The target is a polymer-forming cytoskeletal family protein from Campylobacterales.

Target sequence: MNLSCNLYVDGEFEGIIHSKKEVNIGKNGHIKGDVHTQRLVVQGYIEGSVSAQRVEIKAAGRVNGTIESAELVIEAKGIFEGSSIVKDATPAPTPQTLEIKKQELKA

Starting minibinder: SNRFIFARPFKRGDDEWLIVINSKKSNYTKKELEEMVRRALEALDYFLEERGFASEEEAEKERAEFEAELKELLA

This is the structural model for those sequences.
């Protein structure tokens, strides 16, 4: 799938997604393969490789594999398993950003 | 292999979006298709609420058109 527009994808997809803009993996989305975009929002599940300038993993989102990005934001309860590779990024991202979104009533 | 069960473009200002429901299955029950329609409507509601349409009246029109298209899919 090769797009010059924004994409919202749901359901099961296996292969390569390429967008020049934003890709949003819906909460029922289950992607196996590679995603190349400018911005990625993950509400569902990705297994494989991601390359984007900005990646945001939402509270229900999960990425298993490799993320290459300039900016990676993981909301509380978002899950990333694997390797992160930095693209032209500020050298010292704040770990506290990852924890601020973890507010939960079950403390 | 991949199957696009549903694919609908829409444009909002300068933003062009493609909403896709994809599957690796070759056949679906009507009940499964109805569930996918509900998920597509949830996706549209996300864009109407999160991406800032100019008015609630315009958002309702887009939703009604989208819902009509999805109901045609089930017929």
């Amino acid at each position: 799938m090769n797009l010059s527009c924004n994409l919202y994808v749901d359901g099961e997809f296996e292969g390569i997604i390429h967008s020049k803009k934003e890709v949003n993996i819906g909460k029922n989305g289950h992607i196996k393969g590679d995603v190349h975009t400018q911005r990625l929002v993950v509400q569902g599940y990705i297994e494989g490789s991601v390359s984007a300038q900005r990646v945001e993993i939402k509270a229900a989102g999960r990425v298993n594999g490799t993320i290459e990005s300039a900016e990676l934001v993981i909301e509380a309860k978002g899950i990333f398993e694997g390797s992160s590779i930095v693209k032209d990024a500020t050298p010292a991202p704040t770990p506290q950003t990852l924890e601020i979104k973890k507010q939960e009533l079950k403390a | 292999s991949n199957r696009f069960i549903f694919a609908r473009p829409f444009k909002r200002g300068d933003d062009e979006w493609l909403i896709v429901i994809n599957s690796k299955k070759s056949n679906y029950t009507k009940k499964e298709l109805e569930e996918m329609v509900r998920r597509a409507l949830e996706a549209l509601d996300y864009f109407l609420e999160e991406r800032g349409f100019a008015s609630e009246e315009e958002a309702e029109k887009e939703r009604a058109e989208f819902e009509a298209e999805l109901k045609e899919l089930l017929a």

All structures and outcomes here are computed predictions about the interface, and none has been confirmed by experiment.

## Mutant 1

I19E+K24H lowers predicted affinity, so the starting design remains the incumbent, the best so far and the parent of the next mutant. Binder I19 rests against target Y8, while binder K24 lies along target E12 and forms a salt bridge with E14. The mutant cannot be placed reliably, plausibly because it sacrifices both a hydrophobic contact and a charge pair.

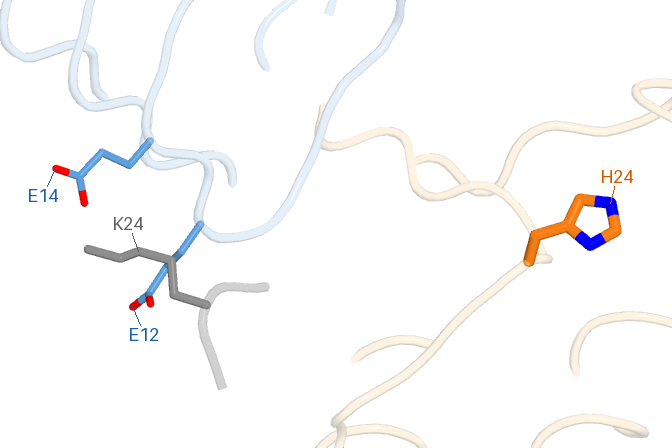
K24H, overlaid on the earlier pose near target E12 and E14, with the old side chain gray, the new one orange and target residues blue. The close-ups each come from a single predicted structure, whose polar contacts are dashed; a bond that most other predictions lack is treated as absent in the text.

## Mutant 2

N22A+L73A brings a large predicted gain, and both mutations are carried forward. In the binder's second strand, A22 keeps the backbone hydrogen bonds to target D10 and E12 but sheds asparagine's other contacts with E12 and F13. Binder W17 now also reaches target N24. A smaller side chain may let the paired strands settle together, although L73A, away from the target in the second helix, could contribute.

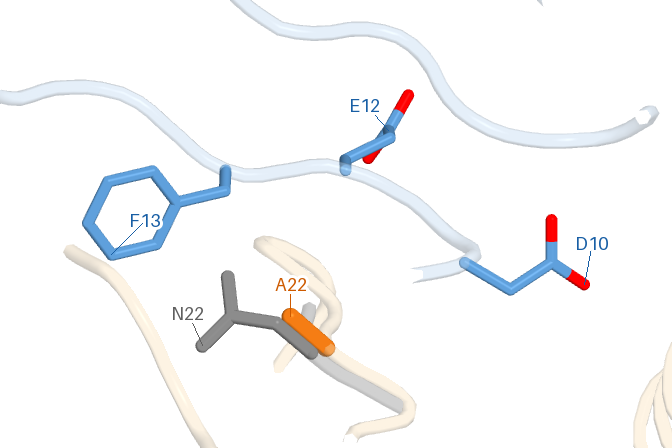
N22A beside target D10, E12 and F13.

## Mutant 3

With D15S+W17N, the modelled interaction gets much weaker. W17, on the binder's second strand, spreads across target N6, L7, Y8, E22 and N24, whereas asparagine offers only a hydrogen bond to N6. Binder residue 15 merely grazes target N6 in either form, so the missing aromatic surface is the likelier cause.

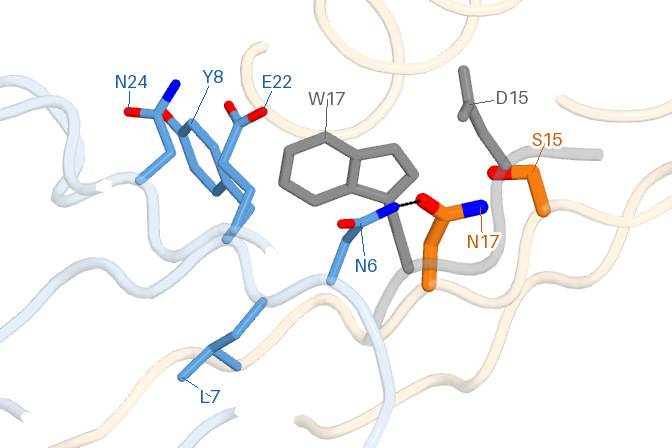
W17N and D15S with target N6, L7, Y8, E22 and N24.

## Mutant 4

N2L+K24Y+A40R is predicted to be damaging. In the binder's loops, L2 abandons asparagine's contacts with target F13 and E14, and Y24 replaces the salt bridge to E14 with a hydrogen bond to its backbone. Binder S23 also stops pairing with target E12. Closer contact between binder R40 and target D10 and N28 apparently cannot compensate.

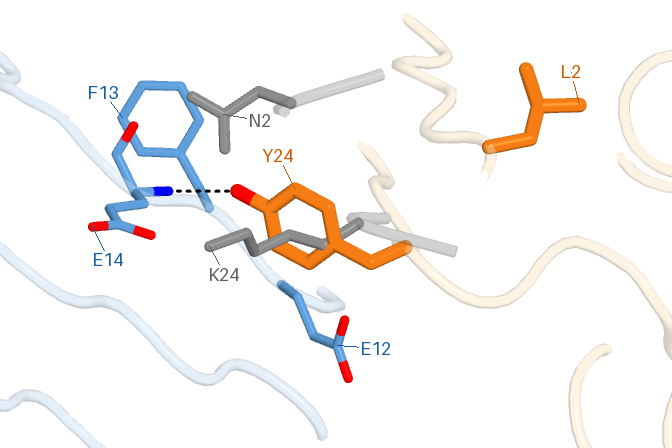
K24Y and N2L near target E12, F13 and E14.

## Mutant 5

Predicted affinity is lower for N2D+Y46H. Binder D2 loses hold of target F13 and E14, perhaps because a carboxylate is unwelcome beside a glutamate. On the binder's first helix, H46 retains tyrosine's partners, target K27 and Q43, which makes position 2 the stronger suspect.

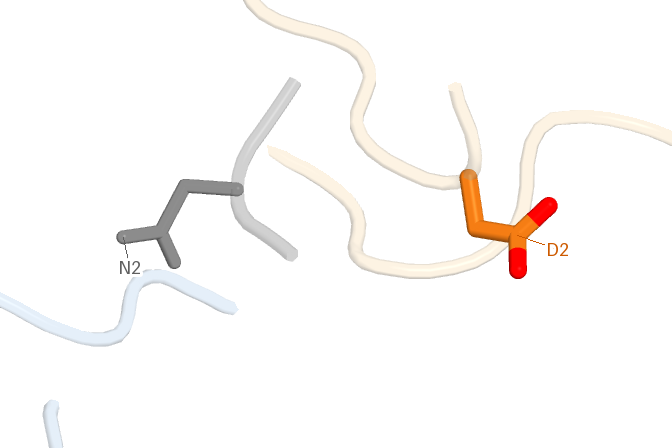
N2D, with the old binder overlaid on the new pose.

## Mutant 6

N2W+E50Q+R51K produces a large predicted loss. Binder W2 preserves asparagine's contacts, and binder K51 still pairs with target E22, but neutral Q50 gives up the first helix's salt bridge to target K58. Binder F4, K24 and F47 also lose some packing, so the cost cannot be assigned to one mutation.

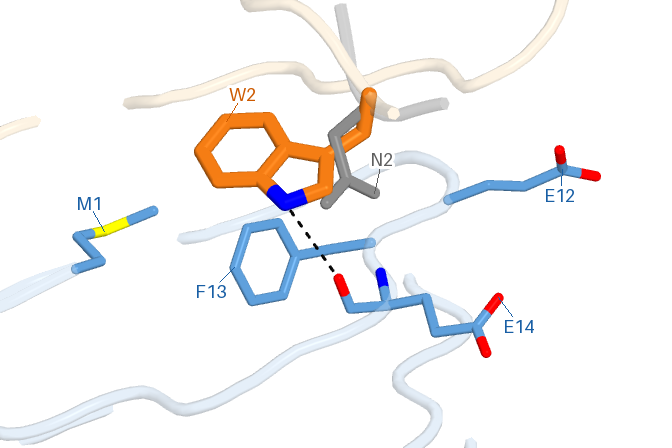
N2W among target M1, E12, F13 and E14.

## Mutant 7

F4R+R39Q+A43T weakens the modelled interaction. Arginine in the binder's first strand loses phenylalanine's hydrophobic contacts with target M1 and F13, and the shorter Q39 in its first helix scarcely reaches target N28. These losses seem to outweigh binder T43's packing against target Y8 and its hydrogen bond to D10.

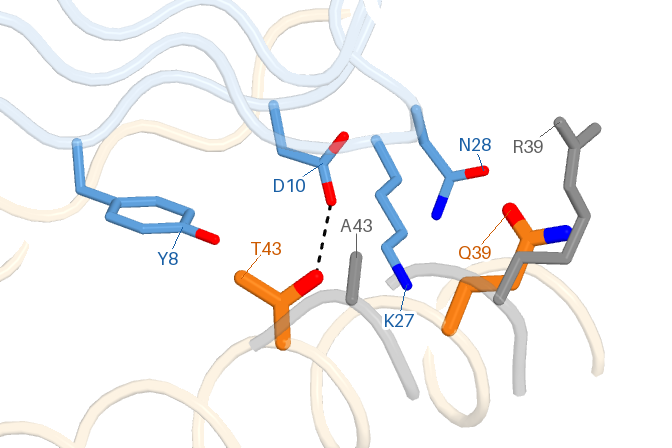
A43T and R39Q with target Y8, D10, K27 and N28.

## Mutant 8

For W17N+V20F, predicted affinity is much lower. Binder position 17 again shrinks from a broad contact to a hydrogen bond with target N6. Binder F20 maintains the strand pairing and contact with target V9, while exchanging L7 for M1 and F13. A second large loss involving W17N points to the tryptophan, though neither mutant isolates it.

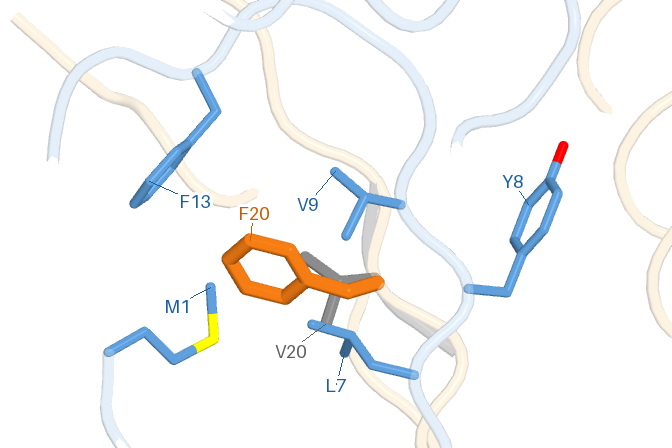
V20F among target M1, L7, Y8, V9 and F13.

## Mutant 9

Y46D+R51A gives a predicted loss. Binder D46 forms a salt bridge with target K27 but leaves Q43, while binder A51 cannot maintain the bridge to target E22. Exchanging one charge pair for another may not repay the removal of two large side chains from the helix.

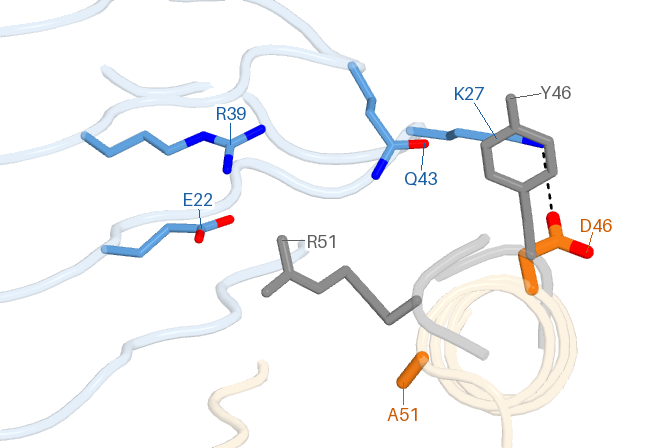
Y46D and R51A with target E22, K27, R39 and Q43.

## Mutant 10

W17Y+A22K is predicted to be severely damaging. No dependable binding arrangement emerges, so the new contacts are unknown. Tyrosine covers less surface than tryptophan, and lysine might crowd the backbone pairing with target D10 and E12 despite its complementary charge.

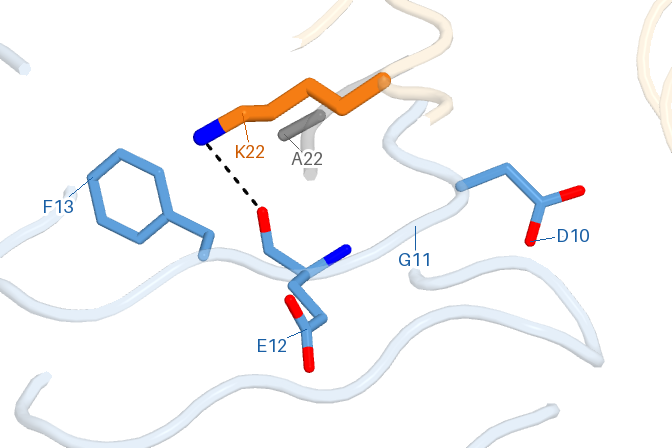
A22K near target D10, G11, E12 and F13.

## Mutant 11

The modelled interaction gets weaker with I19F+A22I. Binder F19 meets target Y8, as isoleucine does. Binder I22 keeps its backbone bonds and adds contact with target E12 and F13, but binder F4 and V20 part from target F13 and V9, respectively. Bulk at position 22 may disturb the neighboring packing.

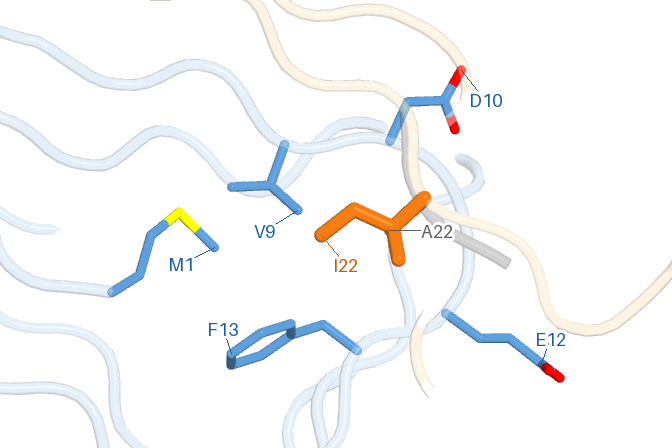
A22I with target M1, V9, D10, E12 and F13.

## Mutant 12

A22G+F47V sharply lowers predicted affinity. On the binder's first helix, valine falls short of target Y8 and N24, both of which F47 touches. Binder G22 retains the backbone bonds, but glycine's flexibility could loosen the strand, where W17, I19 and V20 all lose packing. Either mutation may be responsible.

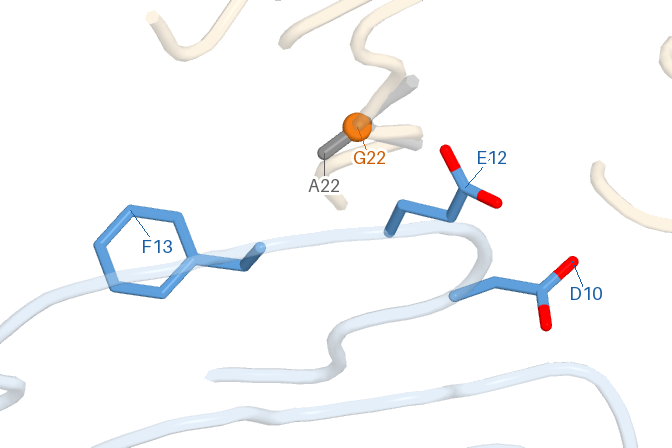
A22G beside target D10, E12 and F13.

## Mutant 13

D15E+R51N results in a predicted loss. The longer binder E15 gains a hydrogen bond to target N6 and a salt bridge to K21. Binder N51, however, loses target E22, and other contacts along its helix disappear. As with R51A, a new charge pair elsewhere does not appear to offset disengaging position 51.

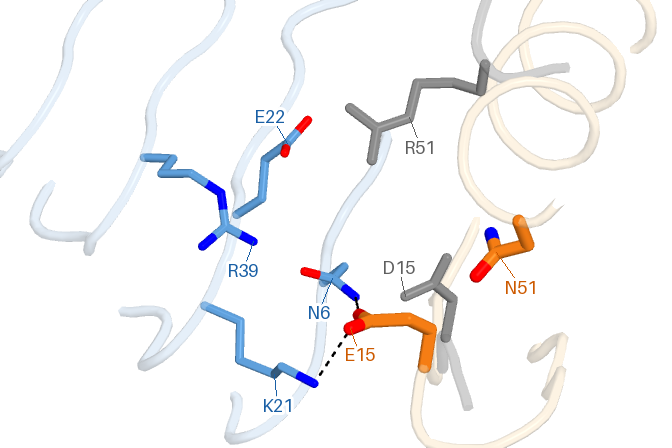
D15E and R51N with target N6, K21, E22 and R39.

## Mutant 14

V20K+F47M makes the modelled interaction much weaker. Binder K20 preserves the strand pairing but leaves target V9 and lies against M1 and L7, nonpolar surroundings that probably suit a charge poorly. Binder M47 keeps target Y8 but loses N24, a possible further cost.

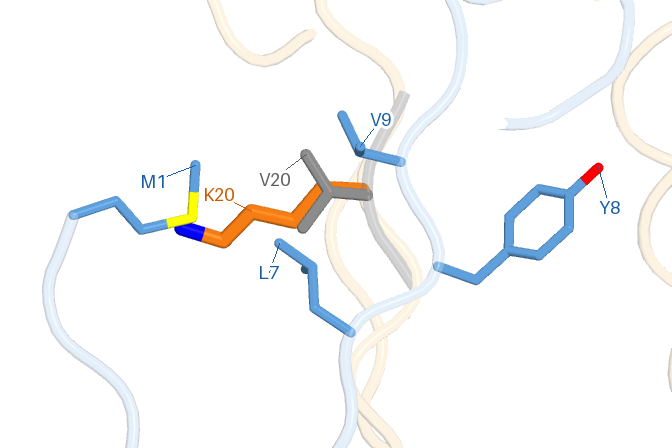
V20K among target M1, L7, Y8 and V9.

## Mutant 15

I5M+I19F+R51F is predicted to be advantageous and becomes the incumbent. Binder F51 trades the salt bridge with target E22 for contact with Y8, which binder F19 and now Y46 also touch. In the first strand, binder M5 reaches target M1 and F13, taking over from F4. An aromatic cluster around target Y8 is a plausible explanation, but no mutation is isolated, and I19F also occurs in a losing mutant.

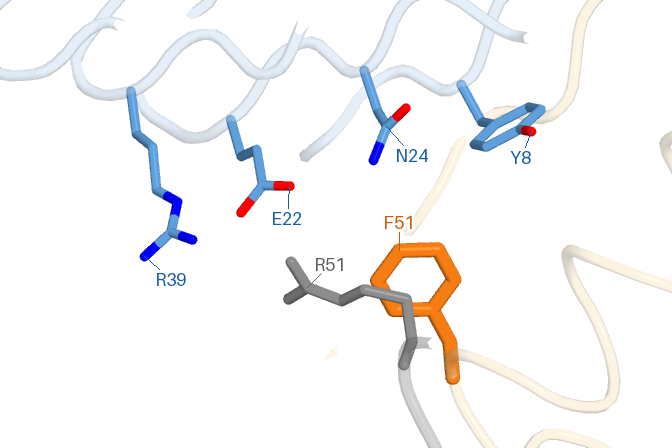
R51F with target Y8, E22, N24 and R39.

## Mutant 16

E16A+F51L has lower predicted affinity than the new incumbent. Binder A16 keeps its backbone bonds to target N6 but no longer touches C5, and binder L51 fails to engage target Y8. Hydrophobicity alone may be insufficient at position 51, although the loss could also come from position 16.

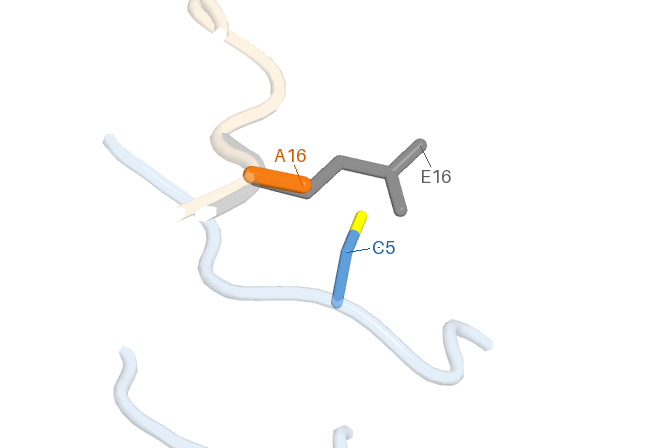
E16A beside target C5.

## Mutant 17

With Y28F+L33R, the modelled interaction gets stronger, and both mutations join the incumbent. Binder position 28 lies in a loop and position 33 in the first helix, and neither engages the target consistently before or after. The contacts do not explain this gain.

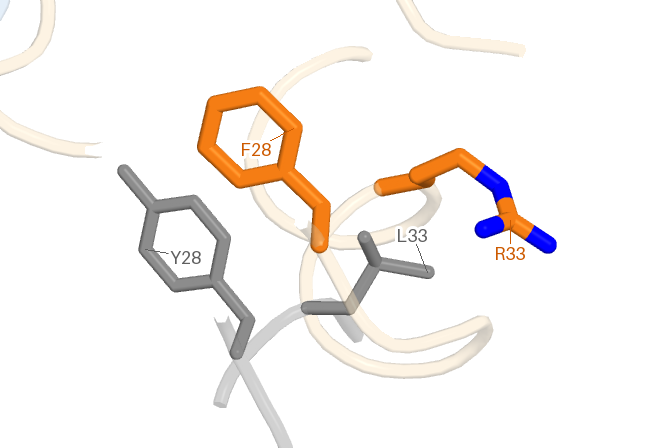
Y28F and L33R, with no target residue close enough to draw.

## Mutant 18

D15Q+A40G+E60K yields a predicted loss. Binder Q15, like aspartate, only brushes target N6, binder G40 just reaches target D10, and position 60 stays clear of the interface. Elsewhere, binder D14, V20 and F51 lose contacts with target K21, V9 and Y8, respectively. The effect may be indirect, perhaps through glycine loosening the first helix.

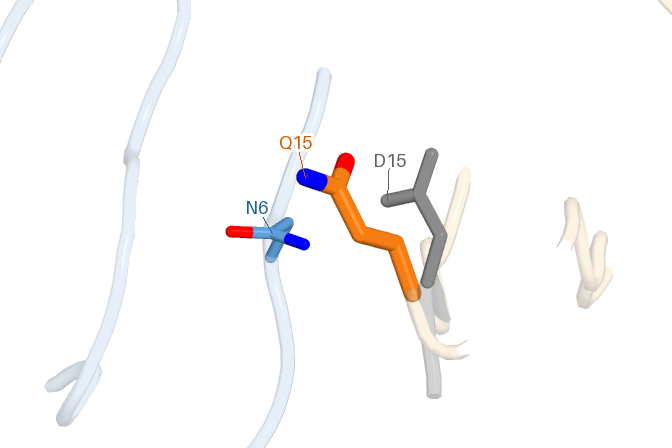
D15Q beside target N6.

## What the target favors

The best design is mutant 17, which carries I5M+I19F+N22A+Y28F+L33R+R51F+L73A. Its interface is modelled with confidence, and its predicted affinity is much higher than the starting design's.

Final sequence: SNRFMFARPFKRGDDEWLFVIASKKSNFTKKEREEMVRRALEALDYFLEEFGFASEEEAEKERAEFEAELKEALA

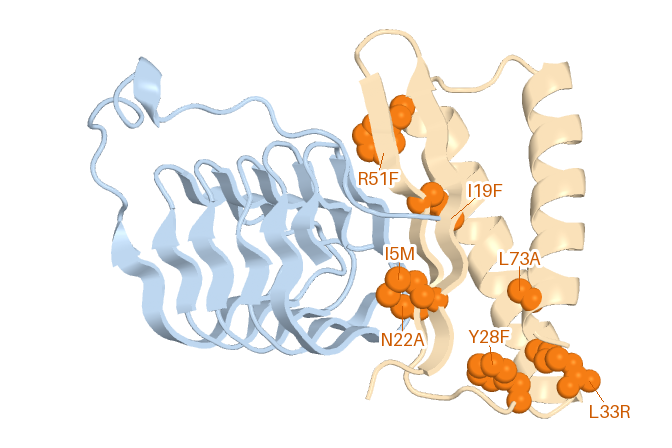
The final complex, with the target pale blue, the binder pale orange and side chains that differ from the start as orange spheres.

The predictions favor a binder strand, residues 16 to 23, that pairs its backbone with target N6, Y8, D10 and E12. Along it, they prefer a broad tryptophan at 17, a compact hydrophobic valine at 20 and alanine at 22. They also favor surrounding target Y8 with aromatic rings from binder W17, F19, Y46, F47 and F51. At the other end, binder N2 and a nonpolar first-strand residue such as M5 meet target F13, while binder K24 supplies a positive charge for target E14.

Because the mutations come in groups, each preference is an inference. With that caution, the predictions argue against shrinking binder positions 17 or 47, placing charge at 19 or 20, using glycine or bulky residues at 22, and leaving position 51 without a partner on the target.